# Mutating a nanobody against RNA 2',3'-cyclic phosphodiesterase

The target was RNA 2',3'-cyclic phosphodiesterase from Plebeiobacterium sediminum.

Target sequence: MINWTKEENLHLTFLFIGSIEFKYIKEIKNSLLNNLKGITPFYIQIGECGIFRKKRNRNILWLKVRNNESLMILQKGIEDSINMILSPDMEINHDKYSPHITIARYKRNMHIDPELINNQTNYKDQKFIISEVQIIESRSGKNGIEYIPLYTISL

Starting nanobody, numbered sequentially along the chain: DVQLVESGGGLVQPGGSLRLSCAYSGSIGNIFAIDWYRQAPGKERELVAGILVYRGATADSTNYADSVKGRFTISRDSAKNTVYLQMNSLKPEDTAVYYCNAIVYSGGELYRYWGQGTQVTVSS

Structure prediction before any mutation:
């Protein structure tokens, strides 16, 4: 009933670009290489657990990423790289963005109290290294959605 | 909340100059960056220039789109809570509504606030 995310699949999404013409991918990659120069690997700390409730899909259990100056600079570099080339899908240009790490998905009618999870886990304040950024294509495949890394940029 | 008011737009001949101002007010203590976007008729909005305004920001904390490098300069007067866009060597392609955008990064969350825009028209 609860689909826990495997450790090797843990990730932080910075921006969902939407559907774009393939010709923009190379331009975006080159802009990222330029705008992320000088950013080196850094640690992030995770904080409190929270929930995104979904209308049509499973609910999402996530961990908040604590405030971090290096993360803010990386986020800005990524968004600038995209926004100087194209306007991302309007659905992803929300006025609020909450960086998070998804740790589980579960059925909409199931109740999970985040405070019970916060009290029972030691993941709060654990550190993770950020050492690369990927451009990811999502495709509908014969066995569900596939995530295909198009480019990886090492920090 | 952050409020942004753009000013300084107008009609100018090709090769001319304008200086846009973005006055910011409200809960300004957590502003991380101030950016200028523009939207030309029939086009999507695009980022033109940005400046980091959080503690210690300098001129080397600026970023420019390739189409405006060498012609536009973004700067800040923190005593006046104002960011400027000096636009030189203006071209007809620079005709657009220019928007100021503030980014507040607080508590691990990003918030964006937009001004209402100011029109820049470059025409003979």
């Amino acid at each position: 009933m609860i689909n826990w995310t495997k450790e090797e699949n843990l990730h932080l999404t910075f921006l969902f670009i939407g559907s774009i013409e393939f010709k923009y991918i190379k331009e975006i990659k080159n802009s990222l290489l330029n705008n992320l120069k000088g950013i080196t690997p850094f640690y992030i700390q995770i904080g409190e657990c929270g929930i995104f409730r979904k209308k049509r899909n499973r609910n999402i259990l996530w961990l908040k990423v604590r405030n971090n100056e290096s993360l803010m600079i990386l986020q800005k570099g990524i968004e600038d790289s995209i926004n100087m080339i194209l306007s991302p899908d309007m659905e992803i240009n929300h006025d609020k963005y909450s960086p998070h790490i998804t740790i589980a998905r579960y059925k909409r009618n199931m109740h999970i109290d985040p405070e019970l999870i916060n009290n029972q886990t030691n993941y709060k304040d654990q550190k993770f290294i950020i050492s690369e950024v990927q451009i990811i294509e999502s495709r509908s495949g014969k066995n569900g959605i596939e995530y295909i890394p198009l480019y990886t940029i090492s920090l | 909340d952050v409020q942004l008011v753009e000013s300084g737009g107008g009609l100018v001949q090709p090769g001319g100059s304008l200086r846009l101002s973005c006055a910011y007010s409200g809960s300004i203590g957590n502003i991380f960056a101030i950016d200028w976007y523009r939207q030309a008729p029939g086009k999507e909005r695009e980022l033109v220039a940005g400046i980091l305004v959080y503690r210690g920001a300098t001129a080397d904390s600026t970023n420019y789109a390739d189409s405006v490098k060498g012609r536009f300069t973004i700067s800040r007067d923190s005593a006046k809570n104002t960011v400027y866009l000096q636009m030189n060597s203006l071209k007809p392609e620079d005709t657009a509504v220019y928007y100021c955008n503030a980014i507040v990064y607080s508590g691990g969350e990003l918030y964006r606030y937009w001004g209402q825009g100011t029109q820049v028209t470059v025409s003979s």

All structures and binding outcomes here were predicted, not measured.

## Phenylalanine at 105, lysine at 109

With phenylalanine in place of Tyr105 and lysine in place of Glu109, both in CDR3, the predicted interaction was far weaker than that of the starting design, our first incumbent. No reliable pose emerged. Tyr105 had rested on target Met72, while Glu109 had paired with target Lys96 and hydrogen-bonded to Ser98, so charge repulsion was a plausible cause.

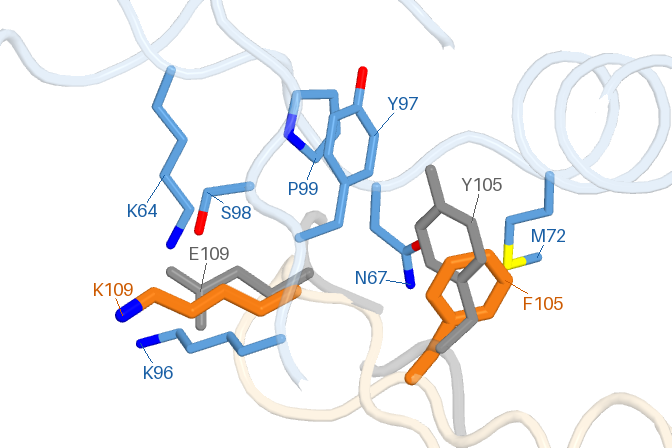
Phe105 and Lys109 overlaid on the earlier pose near target Met72, Lys96 and Ser98, with old side chains gray, new ones orange and target residues blue. Here and below, any dashes link polar atoms that lie close in one sampled model; the description keeps to bonds found in a majority of the models.

## Aspartate at 54, phenylalanine at 110

Modeling suggested that aspartate in place of Tyr54 and phenylalanine in place of Leu110 cost much affinity. The complex could not be placed confidently. Tyr54, in CDR2, had hydrogen-bonded to target Glu69, which aspartate might repel. Leu110, in CDR3, had met target Tyr97 through packing and a backbone hydrogen bond.

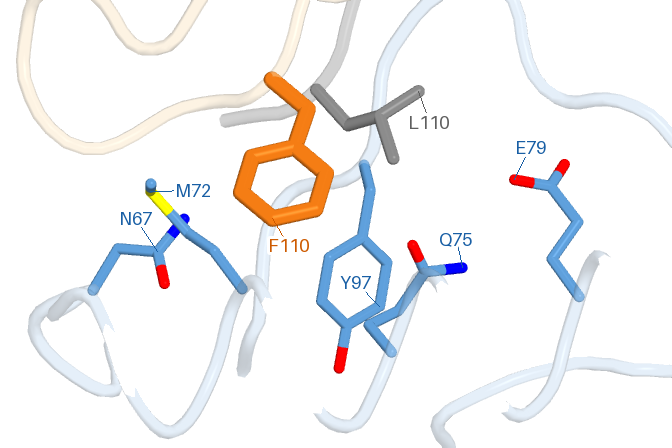
Phenylalanine in place of Leu110, near target Met72 and Tyr97.

## Glutamine at 33, valine at 108

Glutamine in place of Ala33, with valine in place of Gly108, was computed to be strongly destabilizing for binding. There was no dependable pose. Ala33, in CDR1, had sat against target Lys76, and CDR3's Gly108 had grazed target Asn67 and Pro99. Either larger side chain may have fitted poorly.

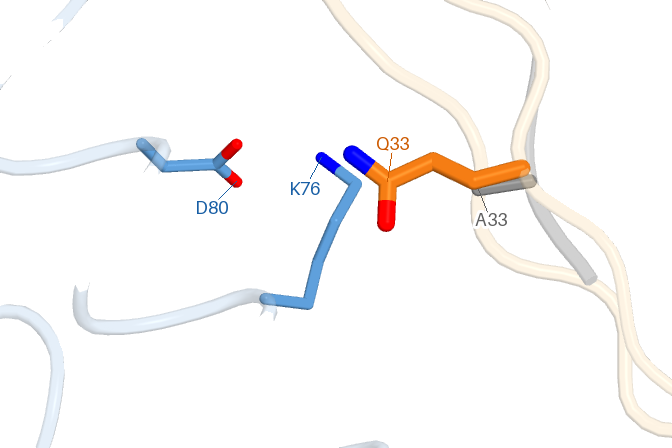
Gln33 overlaid on the earlier pose, beside target Lys76 and Asp80.

## Valine at 105, isoleucine at 109

Consider valine in place of Tyr105 and isoleucine in place of Glu109: predicted affinity fell below the incumbent's. Val105 still reached target Met72. Ile109 touched target Lys96 but offered neither the salt bridge nor the bond to Ser98, a likely cost. Framework Leu47 also lost its backbone bond to target Asn83.

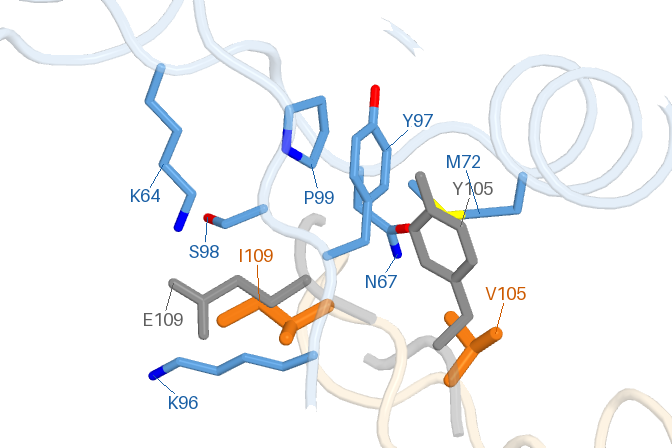
Val105 and Ile109 with target Met72, Lys96 and Ser98.

## Proline at 103, leucine at 111

The variant with proline in place of Ile103 and leucine in place of Tyr111 lost much of the incumbent's predicted strength. Its pose was uncertain. The original CDR3 residues had leaned on target Lys76 and Lys96, respectively, and proline, lacking an amide hydrogen, may also have disturbed the backbone.

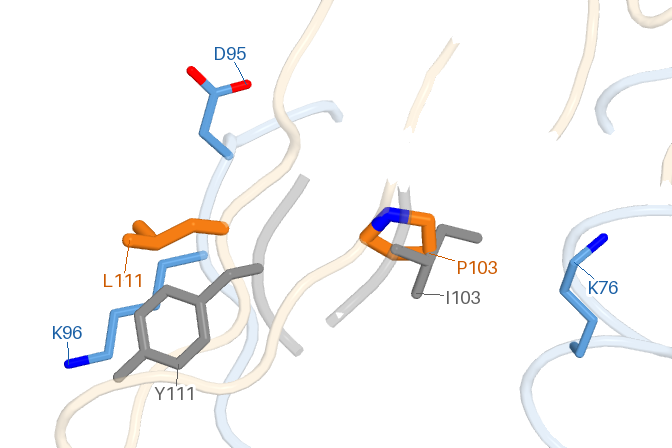
Pro103 and Leu111 overlaid on the earlier pose, near target Lys76 and Lys96.

## Asparagine at 54, tryptophan at 107

Modeling indicated a steep loss of affinity with asparagine in place of Tyr54 and tryptophan in place of Gly107. No convincing complex formed. Asparagine was perhaps too short to reach target Glu69, and tryptophan added great bulk where the CDR3 glycine had only brushed target Lys64.

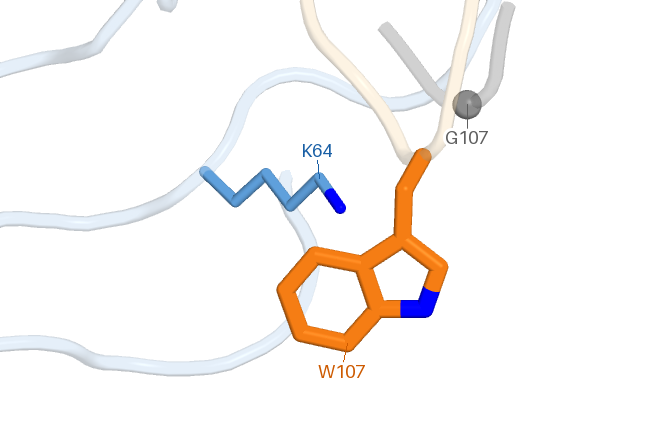
Trp107 overlaid on the earlier pose, beside target Lys64.

## Leucine at 32, arginine at 110

Leucine in place of Phe32, with arginine in place of Leu110, was predicted to destabilize binding severely. Arg110 gained a salt bridge to target Glu79 and hydrogen bonds to Gln75 and the His94 backbone. However, CDR1's Phe32 had covered target Met72, Ile73 and Lys76, and leucine kept only Met72. The pose shifted, and framework Tyr37 and Leu47 lost their hydrogen bonds to target Asn83.

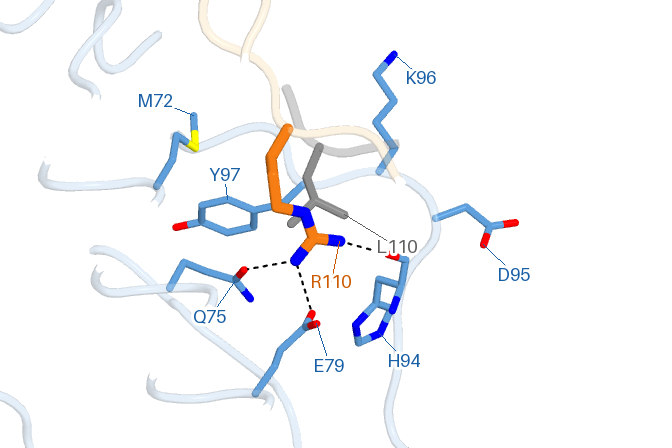
Arginine in place of Leu110, among target Gln75, Glu79, His94 and Tyr97.

## Asparagine at 54, phenylalanine at 109

Take asparagine in place of Tyr54 and phenylalanine in place of Glu109: computed affinity dropped sharply. No trustworthy pose remained, perhaps because the mutations removed the partners of target Glu69, Lys96 and Ser98 together.

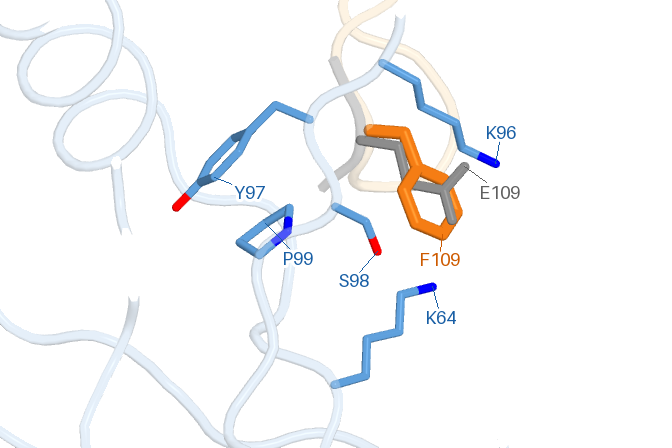
Phenylalanine in place of Glu109, near target Lys96 and Ser98.

## Asparagine at 54, leucine at 108

With asparagine in place of Tyr54 and leucine in place of Gly108, the modeled interaction lost strength against the incumbent. Leu108 found room against target Asn67, Leu71, Met72 and Pro99, but Asn54 made no lasting contact. The added packing apparently could not make up for releasing target Glu69.

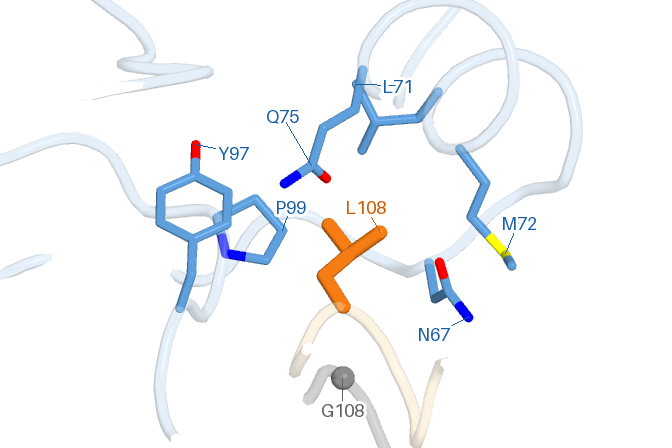
Leu108 near target Asn67, Leu71, Met72 and Pro99, with the old binder overlaid on the new pose.

## Lysine at 55, aspartate at 108

Modeling suggested that the binder gained affinity with lysine in place of Arg55 and aspartate in place of Gly108, and this design became the incumbent. Neither residue at 55, in CDR2, held the target steadily. Asp108 formed salt bridges with target Lys64 and Arg66 and a hydrogen bond to the Asn67 backbone. Matching that basic patch probably helped, although the mutations were not tested separately.

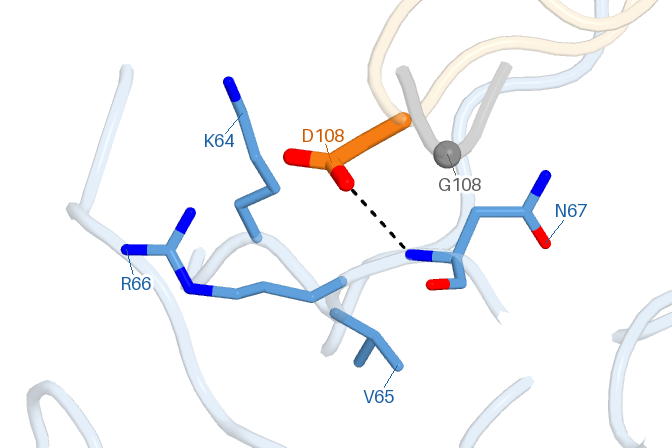
Aspartate in place of Gly108, with target Lys64, Arg66 and Asn67.

## Aspartate at 109, arginine at 110

Aspartate in place of Glu109, with arginine in place of Leu110, was computed to stabilize binding, and both were carried forward in a new incumbent. Asp109 preserved the bonds to target Lys96 and Ser98. Arg110 gave up leucine's contact with target Met72 but held Tyr97 and added a salt bridge to Glu79. Binder Leu52 now touched target Lys76, and binder Tyr105 reached Asn67 and hydrogen-bonded to Gln75. The earlier setback with Arg110 may therefore have reflected the accompanying Leu32.

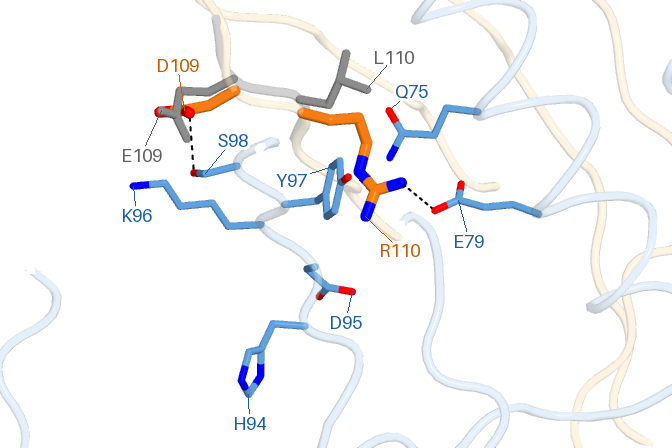
Asp109 and Arg110 with target Glu79, Lys96, Tyr97 and Ser98.

## Tyrosine at 32, glutamate at 110

Consider tyrosine in place of Phe32 and glutamate in place of Arg110: predicted affinity fell far below the incumbent's. No pose was credible. Glutamate would face the like charge of target Glu79, while tyrosine brought a hydroxyl to the greasy patch at target Met72 and Ile73.

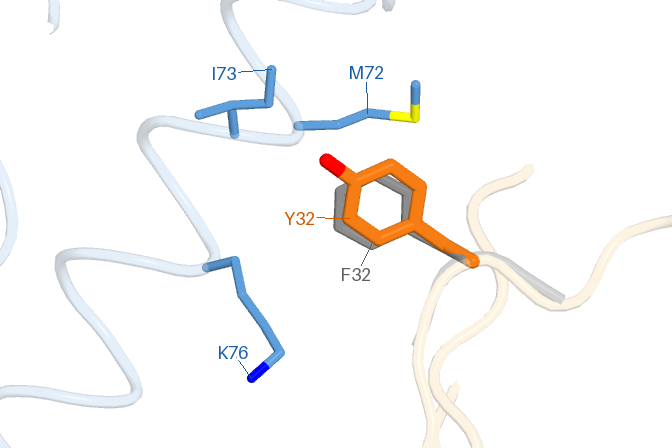
Tyr32 overlaid on the earlier pose, beside target Met72, Ile73 and Lys76.

## Aspartate at 33, histidine at 107

The interaction predicted with aspartate in place of Ala33 and histidine in place of Gly107 was much weaker. The binder found no assured pose. Ala33 had lain against target Lys76, and Gly107 had skimmed target Asn67. Aspartate might have seemed a match for the lysine, but either position may need a small residue.

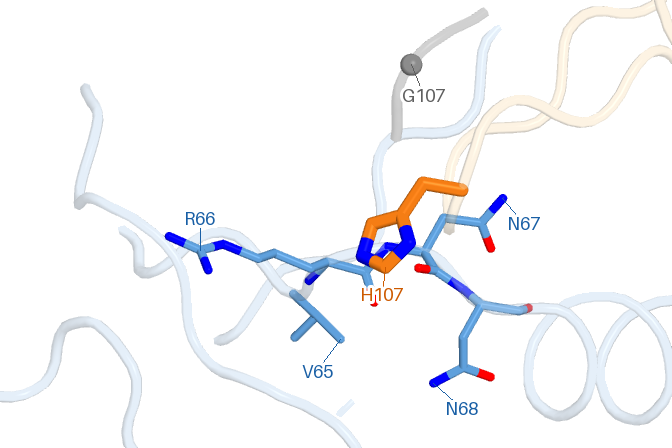
His107 overlaid on the earlier pose, near target Arg66 and Asn67.

## Leucine at 32, tyrosine at 108

Modeling pointed to lower affinity with leucine in place of Phe32 and tyrosine in place of Asp108. Leu32 no longer touched target Ile73. Tyr108 lay along target Lys64, Val65 and Arg66 and hydrogen-bonded to the arginine, but lacked aspartate's charge and its bond to the Asn67 backbone. Binder Tyr105 also let go of target Asn67 and Gln75.

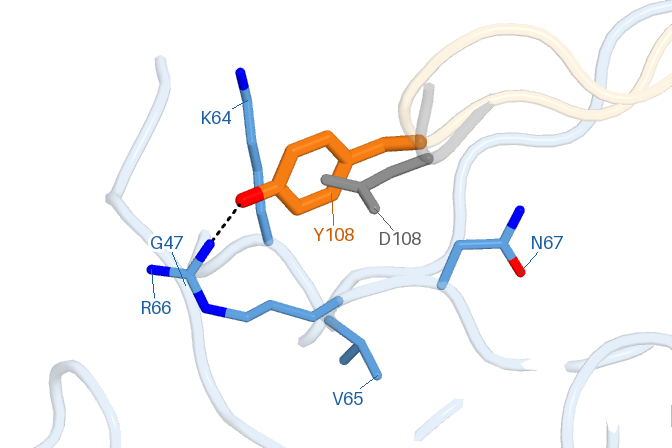
Tyrosine in place of Asp108, along target Lys64, Val65, Arg66 and Asn67.

## Phenylalanine at 108, leucine at 109

Phenylalanine in place of Asp108, with leucine in place of Asp109, was predicted to be heavily destabilizing. Phe108 still touched target Lys64 and Asn67, and Leu109 target Lys96, but the aspartates' polar bonds were gone, suggesting that packing alone served this basic surface poorly. Binder Tyr54 and Tyr105 also lost their hydrogen bonds.

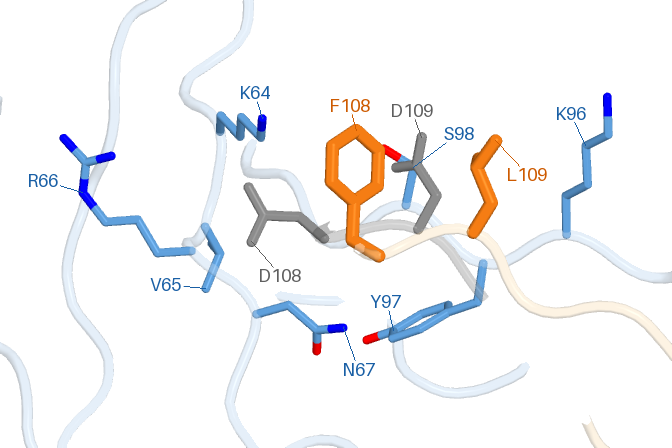
Phe108 and Leu109 near target Lys64, Asn67, Lys96 and Ser98.

## Serine at 111, tyrosine at 112

Take serine in place of Tyr111 and tyrosine in place of Arg112, both in CDR3: expected affinity declined against the incumbent. Ser111 scarcely reached target Lys96. Tyr112 kept the backbone bond to target Asp95 but traded the Glu79 salt bridge for a hydrogen bond, probably a poorer match. Binder Tyr105 and Trp114 lost their bonds to target Gln75 and Asp95, respectively.

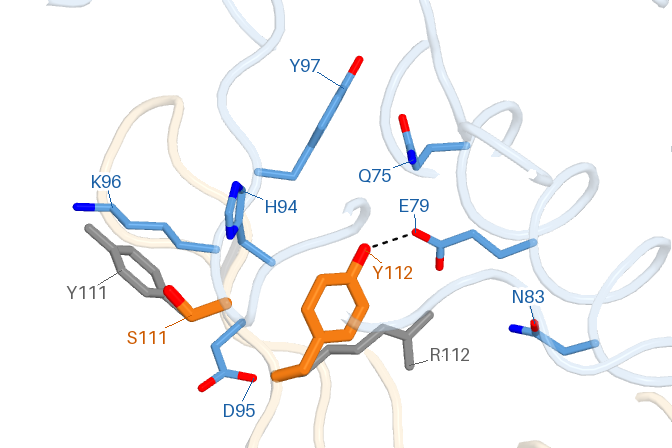
Ser111 and Tyr112 with target Glu79, Asp95 and Lys96.

## What the predictions favored

The best design carried Lys55, Asp108, Asp109 and Arg110. Its interface was modeled confidently, and its predicted binding was far better than the start's.

Final sequence: DVQLVESGGGLVQPGGSLRLSCAYSGSIGNIFAIDWYRQAPGKERELVAGILVYKGATADSTNYADSVKGRFTISRDSAKNTVYLQMNSLKPEDTAVYYCNAIVYSGDDRYRYWGQGTQVTVSS

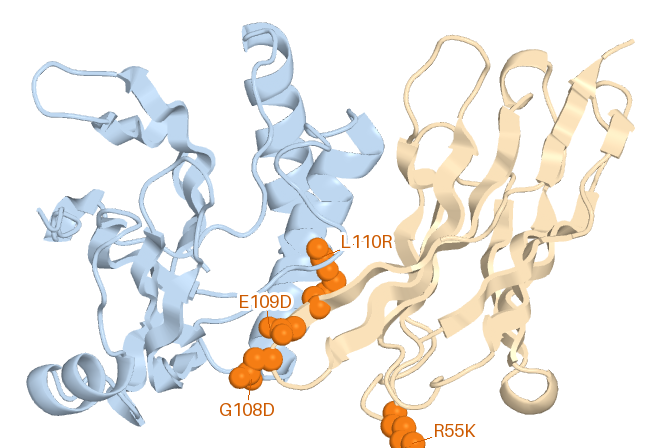
The final complex, target pale blue and binder pale orange, with mutated side chains as orange spheres.

Because mutations came in pairs, individual preferences remained inferences. The predictions favored matched charges along CDR3: acids at 108 and 109 facing target Lys64, Arg66 and Lys96, and arginines at 110 and 112 facing target Glu79, with backbone bonds to Tyr97 and Asp95.

They also favored keeping the binder's aromatic residues: Phe32 on target Met72 and Ile73, Tyr54 at Glu69, Tyr105 at Met72 and Gln75, and Tyr111 on Lys96. Binder Ala33, Asp35 and Ile103 surrounded target Lys76, while framework Tyr37, Leu47 and Asn63 held the helix bearing Asp80, Asn83 and Met84, although most of these went unmutated.

Designs fared worse in the models when they reversed or removed those CDR3 charges, replaced the aromatics, enlarged Ala33 or Gly107, or put proline at 103.